Scientist: The target is the enoyl-ACP reductase-like protein from Nocardia: MTTMRGVCEHTEGKHFTVNAIDPGAGLRRAFDGKLFEEVPPFTVLGAQIQAPDLDALHGACTFTGTVGPQQLSMVFDSATRISGHIVPALDREWALAGEGYWRAEF

The starting binder is a nanobody, numbered sequentially along its chain: QVQLQESGGGLVQPGGSLRLSCAASGSISRILAMGWYRQTPGNQRELVATIFDDDGTTYADSLKGRFTISRENAENTVYLQMNSLKPEDTAIYYCKYWNLSPGVRIEEYWGQGTQVTVSS

Computed backbone of the complex, before any changes:
């Protein structure tokens, strides 16, 4: 089990990113992804991220989840989970789905 | 800027105990995690323990049960209680903070290190 903290950002289009610290590995990890459907912009400051192992944090992944009114909750096909409070709040709950790529950053 | 001040290191006999402290000062906005690492000459720094902003903790497997990380929120201070010390624990111990800046950037700060020596 790998525990991280990070920032999730969706500011325009269908682009979705996560930037995370991985204290156990002594590095950062990033996810660059795209949403299958547009949702309103949001940010999660201090997202809670848990992965079952280090292999889950490398390479191509898909994800599903929900965002809004006040929370993000999502899970990757690798079983990595991300949750946290969003800013700004949204008017309702929106479905999230997409794909992208995890990488380590030194 | 954030400045970290470590204290509590020193010379101790095998089986003894030490408590390390690391206090942060300066422009702190939101601490995501605090941790302790250690380093011996010629080797990379290795994780000892991490404490997150929800008080969740992680430890290096070889140190479980002997070391305890804790924090004091009001003082932005992290502690490492080290019990049952062994000569193999001799190292420079560094604290590390991860701070989320107002610009949504994760900043990392290291302390200067404090020497721990376990010797008869």
């Amino acid at each position: 089990m790998t525990t991280m903290r990070g920032v999730c950002e969706h500011t325009e289009g269908k682009h979705f990113t996560v930037n995370a610290i991985d204290p156990g590995a002594g590095l950062r990890r990033a996810f660059d992804g795209k949403l299958f459907e547009e949702v309103p912009p949001f940010t999660v400051l201090g997202a809670q991220i848990q992965a079952p192992d280090l292999d889950a944090l490398h390479g191509a992944c898909t994800f599903t989840g929900t965002v809004g009114p006040q929370q993000l909750s999502m899970v990757f096909d690798s079983a990595t989970r991300i949750s946290g409070h969003i800013v700004p709040a949204l008017d309702r709950e929106w479905a999230l789905a997409g794909e992208g790529y995890w990488r380590a950053e030194f | 800027q954030v400045q970290l001040q470590e204290s509590g290191g020193g010379l101790v006999q095998p089986g003894g105990s030490l408590r390390l402290s690391c206090a942060a000062s300066g422009s702190i906005s939101r601490i995501l995690a605090m941790g302790w690492y250690r380093q011996t000459p010629g080797n990379q720094r290795e994780l000892v323990a991490t404490i997150f902003d929800d008080d969740g903790t992680t430890y290096a497997d070889s140190l479980k049960g002997r070391f305890t990380i804790s924090r004091e929120n009001a003082e932005n201070t992290v502690y490492l209680q080290m019990n049952s010390l062994k000569p193999e624990d001799t190292a420079i111990y560094y604290c590390k903070y991860w701070n989320l800046s107002p610009g949504v950037r994760i900043e990392e700060y290291w302390g200067q290190g404090t020497q721990v020596t376990v010797s008869s």

Colleague: Everything said here about structures and binding comes from computation, not measurement.

Scientist: The first mutant changes Asn99 to Gly in the binder's CDR3. What happens?

Colleague: It is predicted to bind better and becomes the parent sequence. Neither residue keeps a steady hold on the target, so contacts don't explain the gain. Glycine may let the loop settle more comfortably.

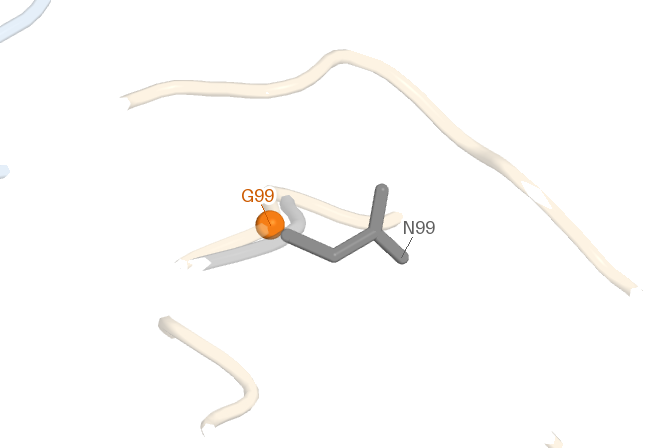
Asn99 to Gly, with no target residue near enough to draw; close-ups show the old side chain in gray, the new in orange and target residues in blue. Only one of the repeated predictions is pictured each time, with dashes for its possible hydrogen bonds; the text follows the consensus of the predictions, so the two can differ.

Scientist: With Gly99 in place, what about Leu32 to Ser in CDR1?

Colleague: Predicted affinity falls sharply. Leucine lies against the target's Gly6, Val7 and Ile21, while the mutant cannot be placed reliably. A small, polar serine is probably a poor cover for that greasy patch.

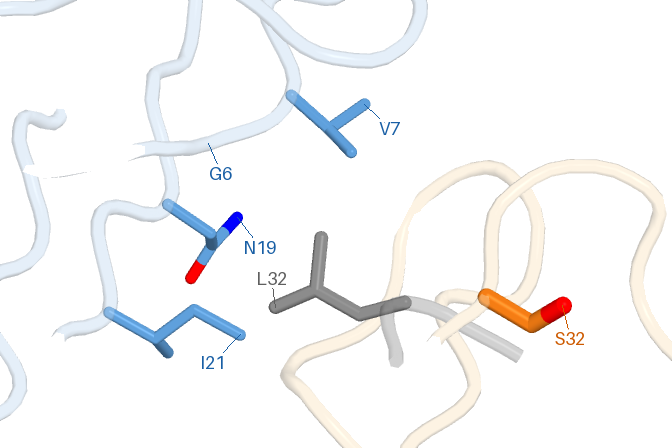
Leu32 to Ser, with the target's Gly6, Val7, Asn19 and Ile21.

Scientist: Suppose Asp54 to Val in CDR2 comes with Leu100 to Arg and Glu108 to Asp in CDR3.

Colleague: The calculation strongly disfavors that set and finds no dependable binding arrangement. In the parent sequence, Asp54 and Glu108 form salt bridges with the target's Arg5 and Arg28 respectively, and Leu100 rests on its Asn19. The mutant removes one acid, shortens the other and adds a positive charge, so blame can't be assigned to one replacement.

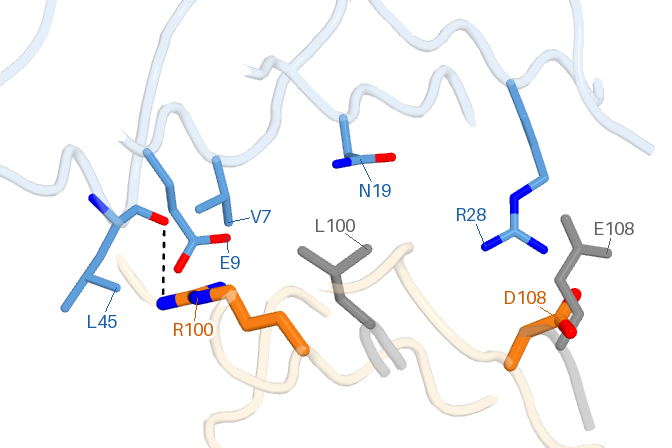
Leu100 to Arg and Glu108 to Asp, with the target's Val7, Glu9, Asn19, Arg28 and Leu45.

Scientist: How does Gly56 to Gln fare in CDR2?

Colleague: It is predicted to bind much worse. Glycine only grazes the target's Arg5, whereas glutamine leans on it. Elsewhere, binder Arg30 reaches target Leu45 and binder Val104 gains a backbone hydrogen bond to target Asn19, but Leu32 loses the target's Val7. Perhaps the loop needs a backbone shape that glycine adopts most easily.

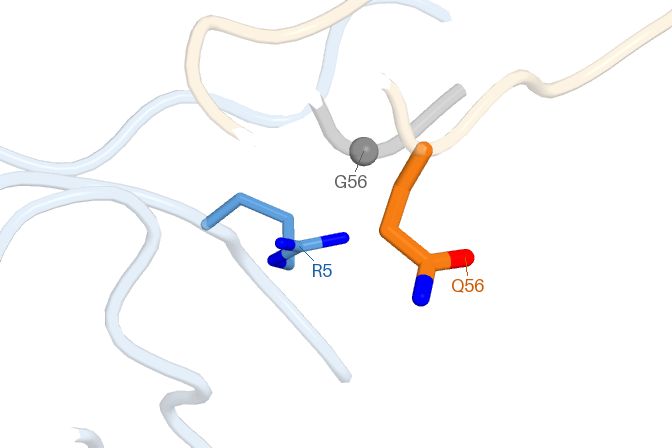
Gly56 to Gln, beside the target's Arg5.

Scientist: And Asp54 to Gln on its own?

Colleague: Computed binding goes down steeply. Aspartate pairs with the target's Arg5 and sits against its Gly46; neutral glutamine loses the salt bridge and just brushes Gly46. The binder's Asp53 also lets go of target Leu45 and Gly46, though its Asp55 gains a backbone hydrogen bond to Arg5. The short acid seems to help seat this part of CDR2.

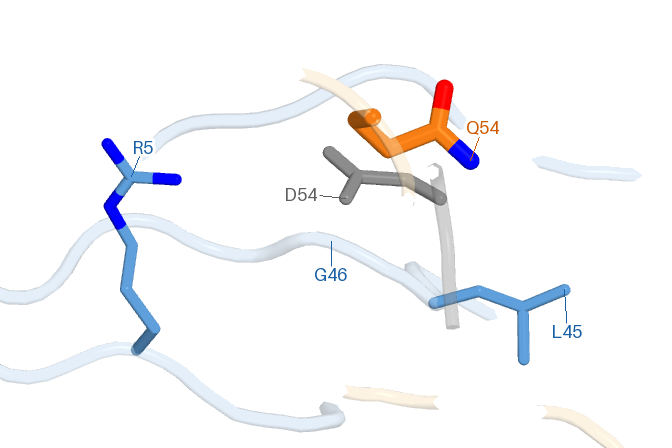
Asp54 to Gln, with the target's Arg5, Leu45 and Gly46.

Scientist: What does Trp98 to Tyr do in CDR3?

Colleague: That replacement is predicted to be very harmful. Both rings meet the target's Ile21 and Pro23, and binder Val104 even gains a backbone hydrogen bond to target Asn19, so the contacts alone don't account for it. Tryptophan's broader ring may cover those nonpolar residues more fully.

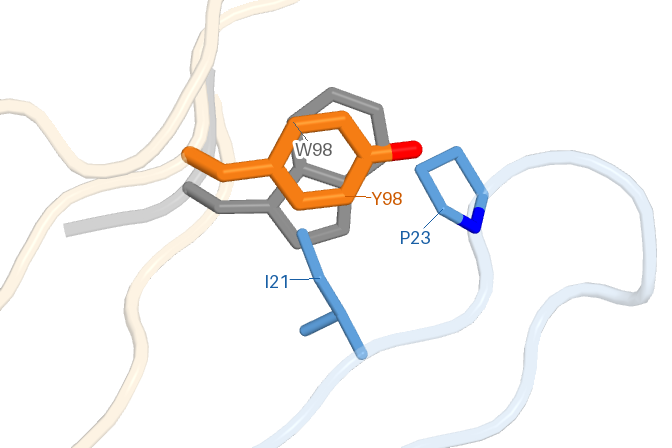
Trp98 to Tyr, with the target's Ile21 and Pro23.

Scientist: Over in CDR1, what about Arg30 to His?

Colleague: Predicted affinity falls. Arginine makes a salt bridge with Glu9 on a target strand. Histidine, shorter and mostly neutral, settles against the target's Leu45 instead, and the binder's Leu32 slips off target Val7. The new contact apparently doesn't repay those losses.

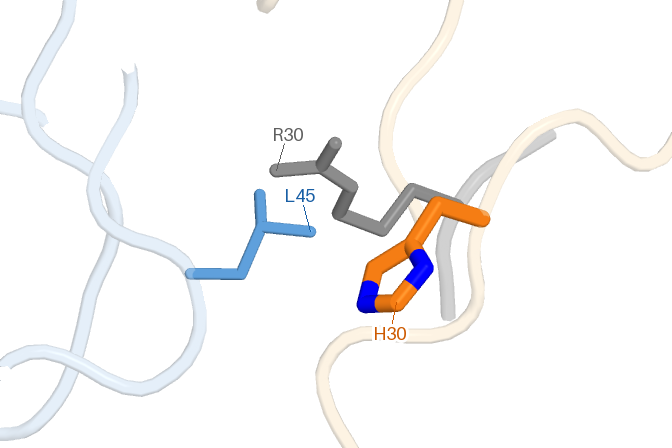
Arg30 to His, beside the target's Leu45.

Scientist: Take Ala33 to Thr in CDR1, Phe52 to Tyr in CDR2 and Ile106 to Tyr in CDR3 together.

Colleague: The mutant is predicted to bind far worse, and its position on the target is uncertain. All the original residues border the target's Ile21, Ala33 only lightly. Phe52 also covers target Arg5 and Pro23, while Ile106 meets Asn19 and hydrogen-bonds through its backbone to Arg28. Adding bulk and hydroxyl groups around one hydrophobic spot may crowd it, but no replacement is isolated.

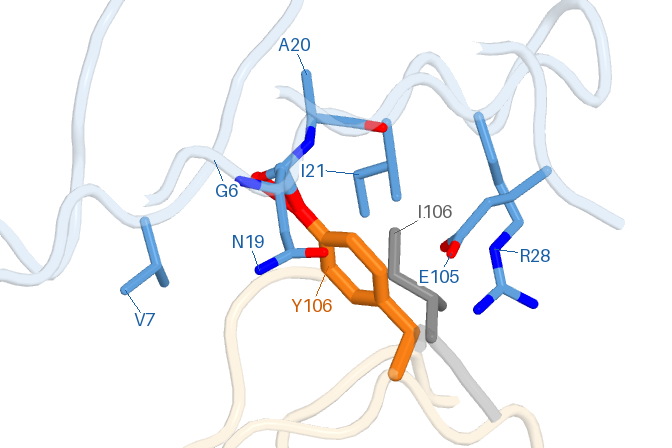
Ile106 to Tyr, with target residues including Asn19, Ile21 and Arg28.

Scientist: What if the only replacement is Glu108 to Gln?

Colleague: It is heavily disfavored by the calculation. Glutamine keeps the shape but drops the charge, trading the salt bridge with target Arg28 for hydrogen bonds to the backbone of target Arg28 and Glu105. The binder shifts, picking up the target's Gly26 and Leu27, while its Arg30, Leu32 and Phe52 lose Glu9, Val7 and Pro23 respectively. The charge pair probably helps hold the whole orientation.

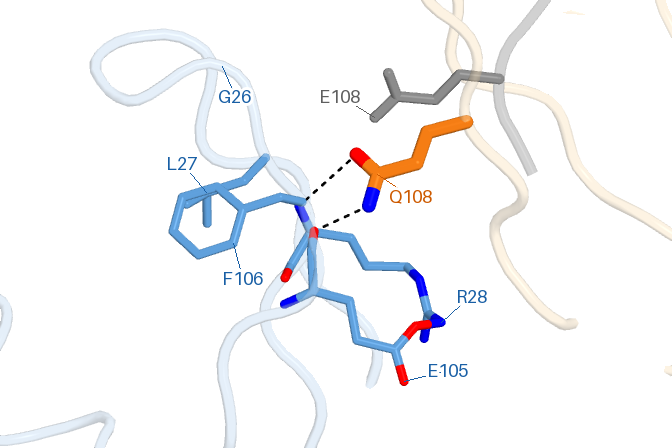
Glu108 to Gln, with the target's Gly26, Leu27, Arg28, Glu105 and Phe106.

Scientist: How about Gly56 to Glu?

Colleague: Computed binding drops a long way. Where glycine hardly reaches the target's Arg5, glutamate forms a salt bridge with it, and binder Ile106 adds a contact with target Ala20. Since glutamine fares badly here too, I infer that a long side chain or the loss of glycine's flexibility costs more than contact with Arg5 returns.

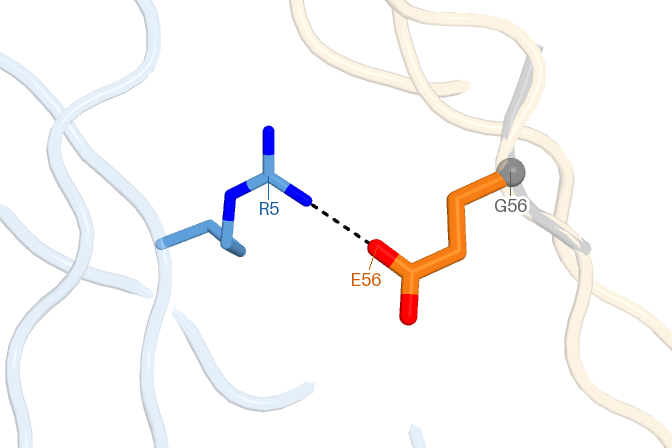
Gly56 to Glu, beside the target's Arg5.

Scientist: What comes of Val104 to Gly in CDR3?

Colleague: Predicted affinity rises, and this becomes the parent sequence. Valine has no lasting target contact at this stage, and glycine merely skims the target's Asn19. However, the binder's Ile106 gains a backbone hydrogen bond to the target's Glu105, so a more pliable loop may position its neighbors better.

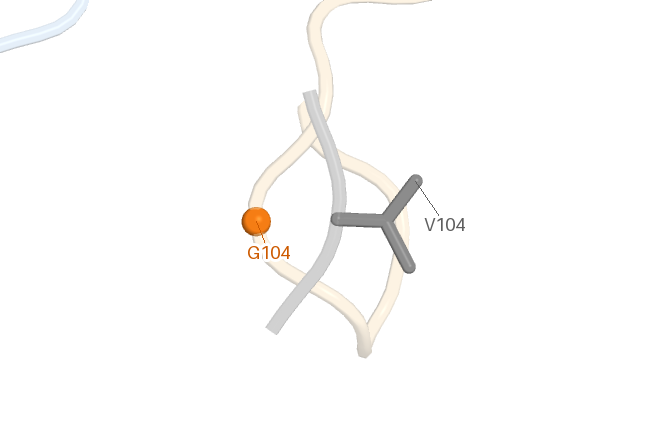
Val104 to Gly, with no target residue near enough to draw.

Scientist: From there, consider Asp54 to Asn, Gly104 to Asp and Glu108 to Gln.

Colleague: Together they are predicted to be severely harmful, leaving no trustworthy model of the complex. The amides remove the charges that pair with the target's Arg5 and Arg28, and aspartate replaces the new glycine near its Asn19. Gln108 alone is very costly in the earlier parent sequence, so it is a likely contributor, though the others may matter too.

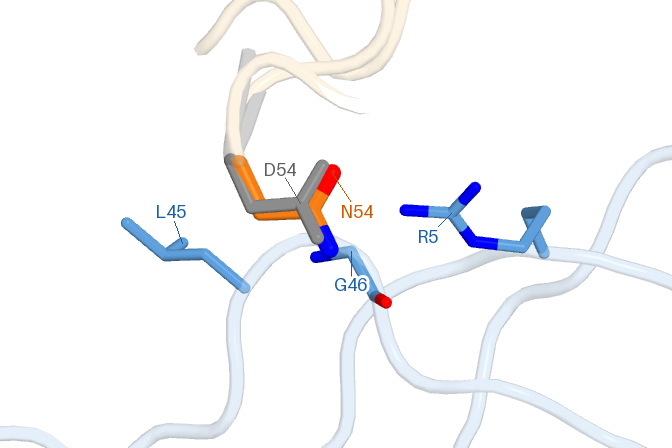
Asp54 to Asn, with the target's Arg5, Leu45 and Gly46.

Scientist: And Asp53 to Ala in CDR2, with Gly103 to Arg and Ile106 to Gln in CDR3?

Colleague: The calculation favors this mutant, and all three replacements pass into the parent sequence. Ala53 stays against the target's Leu45 but gives up a hydrogen bond to the backbone of its Gly46. Position 103 has no stable contact either way. Ile106 lay on target Asn19, Ile21 and Arg28; Gln106 instead hydrogen-bonds to Asn19 and the backbone of Arg29, and touches the target's Phe106.

Elsewhere, binder Leu32 gains Asn19, and framework Tyr37 loses its hydrogen bond to the backbone of target Pro23. An amide plausibly suits the polar groups on these strands, but the credit belongs to the set.

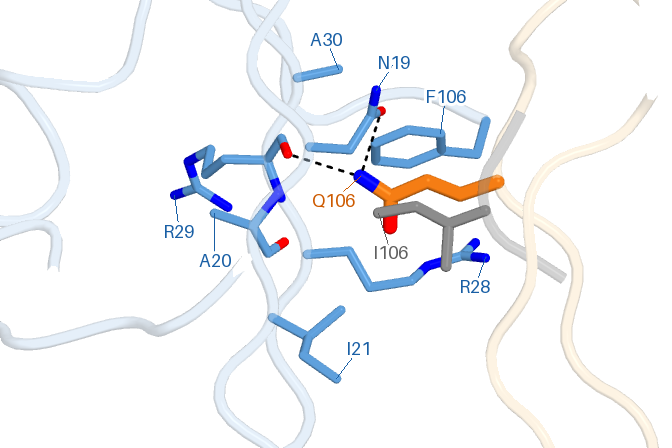
Ile106 to Gln, with target residues including Asn19, Ile21, Arg28, Arg29 and Phe106.

Scientist: On that background, what does Leu32 to Asn do?

Colleague: It is predicted to bind much worse. Leucine now rests on the target's Val7 and Asn19, while asparagine holds on to nothing consistently. The binder moves, and its Gln106 parts from the target's Phe106. As with serine, a polar side chain seems unable to anchor this spot.

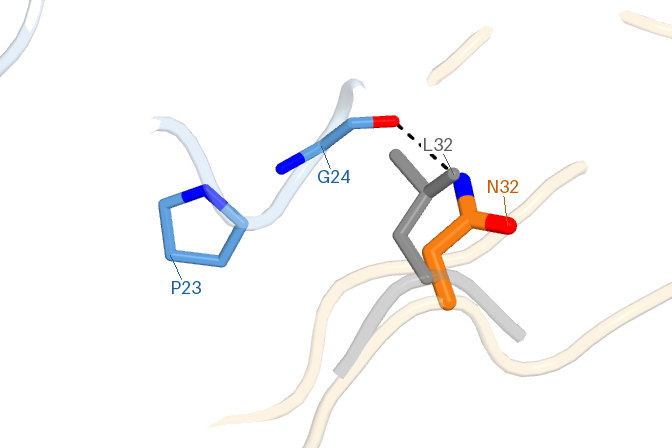
Leu32 to Asn, with the target's Pro23 and Gly24.

Scientist: What about Phe52 to Tyr, Asp54 to Ala and Thr57 to Met, all in CDR2?

Colleague: Computed binding goes down. Tyr52 keeps phenylalanine's contacts with the target's Arg5, Ile21 and Pro23, and Met57 approaches Arg5 as lightly as threonine does. Asp54, no longer paired with Arg5 in this parent sequence, lies on target Leu45 and Gly46; alanine keeps only Leu45. Binder Ala53 loses Leu45 as well, although Leu32 gains Ile21. A looser fit against that target loop could explain it, but the replacements can't be separated.

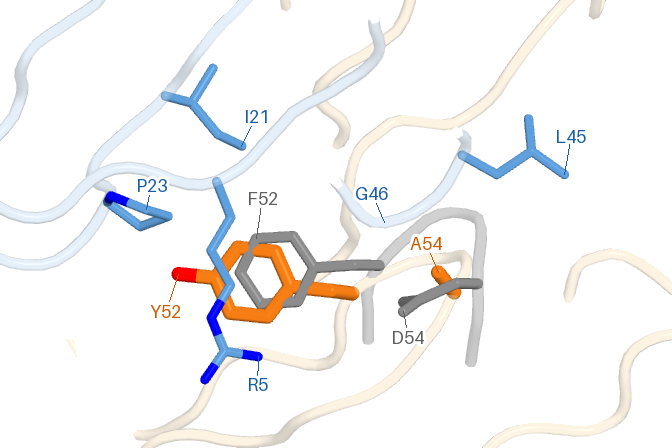
Phe52 to Tyr and Asp54 to Ala, with the target's Arg5, Ile21, Pro23, Leu45 and Gly46.

Scientist: How does Leu32 to Ile compare?

Colleague: It is predicted to be harmless, with no clear gain, so leucine stays. Isoleucine meets the target's Ile21 in place of Val7 and Asn19. In the binder's framework, Tyr37 regains its hydrogen bond to Pro23 and Leu47 reaches Gly24, while Gln106 touches target Arg28. Set beside serine and asparagine, this suggests that hydrophobic bulk matters more than exact branching.

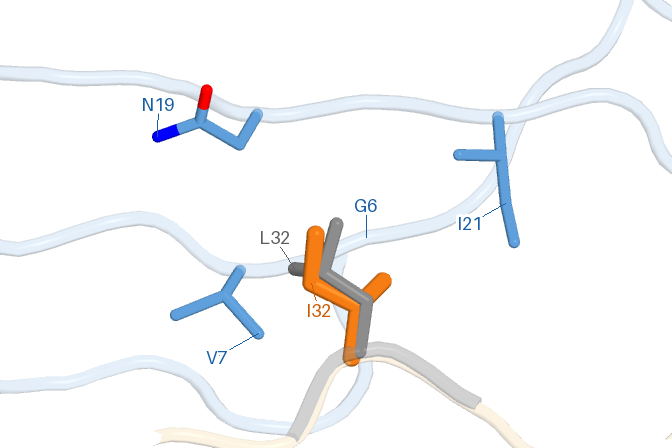
Leu32 to Ile, with the target's Gly6, Val7, Asn19 and Ile21.

Scientist: And Arg105 to Lys in the binder's CDR3?

Colleague: Predicted affinity is about level, and the parent sequence stands. Arginine has no regular partner on the target, and lysine only grazes its Phe106, while binder Leu32 picks up Ile21. Keeping the charge at such a peripheral position probably disturbs little.

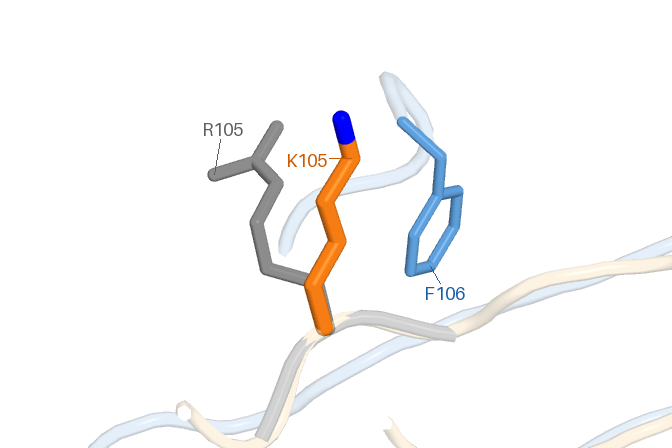
Arg105 to Lys, beside the target's Phe106.

Scientist: What happens with Ile31 to Phe in CDR1?

Colleague: Computed binding hardly moves, and the replacement isn't kept. Isoleucine is only in faint contact with the target's Val7, and phenylalanine finds no steady partner. Unlike its neighbor Leu32, this position seems to contribute little directly.

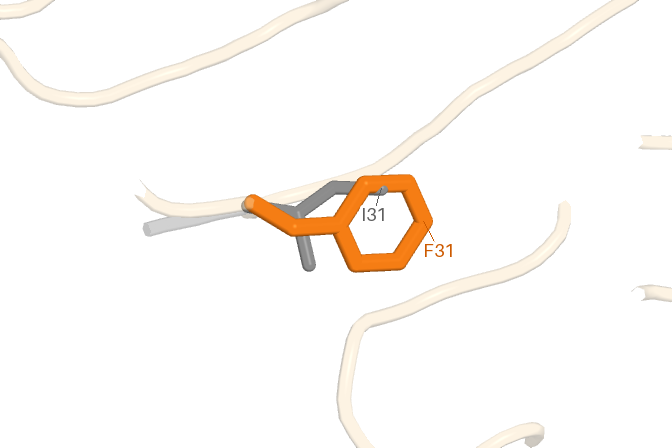
Ile31 to Phe, with no target residue near enough to draw.

Scientist: What about Glu108 to Trp?

Colleague: That mutant is predicted to bind worse. Tryptophan lies against the target's Arg28 and Phe106 but cannot make the salt bridge. The binder's Lys96 ends up near Arg28, positive beside positive, and its Gln106 loses Phe106. A new salt bridge from binder Arg105 to target Glu105 apparently doesn't compensate. As with glutamine, the missing negative charge is the likely problem.

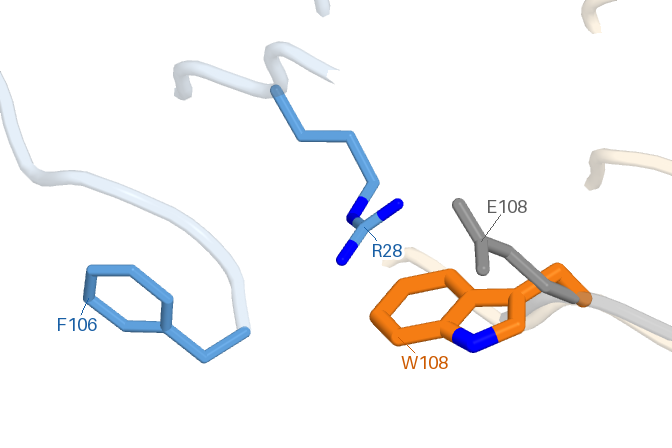
Glu108 to Trp, with the target's Arg28 and Phe106.

Scientist: Which design comes out best overall?

Colleague: The one carrying Asp53 to Ala, Asn99 to Gly, Gly103 to Arg, Val104 to Gly and Ile106 to Gln. It is predicted to bind far better than the start, with a confidently modelled interface.

Its sequence is: QVQLQESGGGLVQPGGSLRLSCAASGSISRILAMGWYRQTPGNQRELVATIFADDGTTYADSLKGRFTISRENAENTVYLQMNSLKPEDTAIYYCKYWGLSPRGRQEEYWGQGTQVTVSS

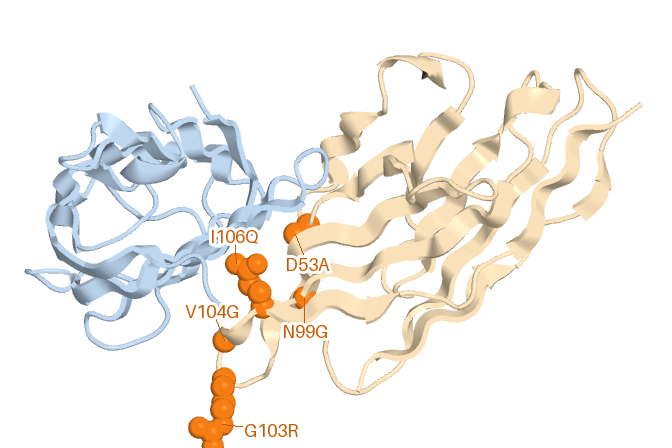
The final complex, with the target in pale blue, the binder in pale orange and side chains that differ from the start as orange spheres.

Scientist: So what does this target want from a binder?

Colleague: The predictions favor a hydrophobic center with charge pairs around it. The binder's Trp98 and Phe52 cover the target's Ile21 and Pro23, with Leu47 and Thr50 also on Pro23, and leucine or isoleucine at binder position 32 meets the strands bearing Val7 and Ile21. Binder Arg30 pairs with target Glu9, Glu108 pairs with target Arg28, and Asp54 sits against the target's Leu45 and Gly46.

Glycine is favored at binder positions 99 and 104. Gln106 offers hydrogen bonds to the target's Asn19 and Arg29, though it is supported only together with Ala53 and Arg103. Binder positions 31 and 105 tolerate the replacements tried.

The predictions argue against small polar residues at 32, tyrosine at 98, histidine at 30, glutamine at 54 and neutral residues at 108. They also disfavor long side chains in place of Gly56, even one that adds a salt bridge.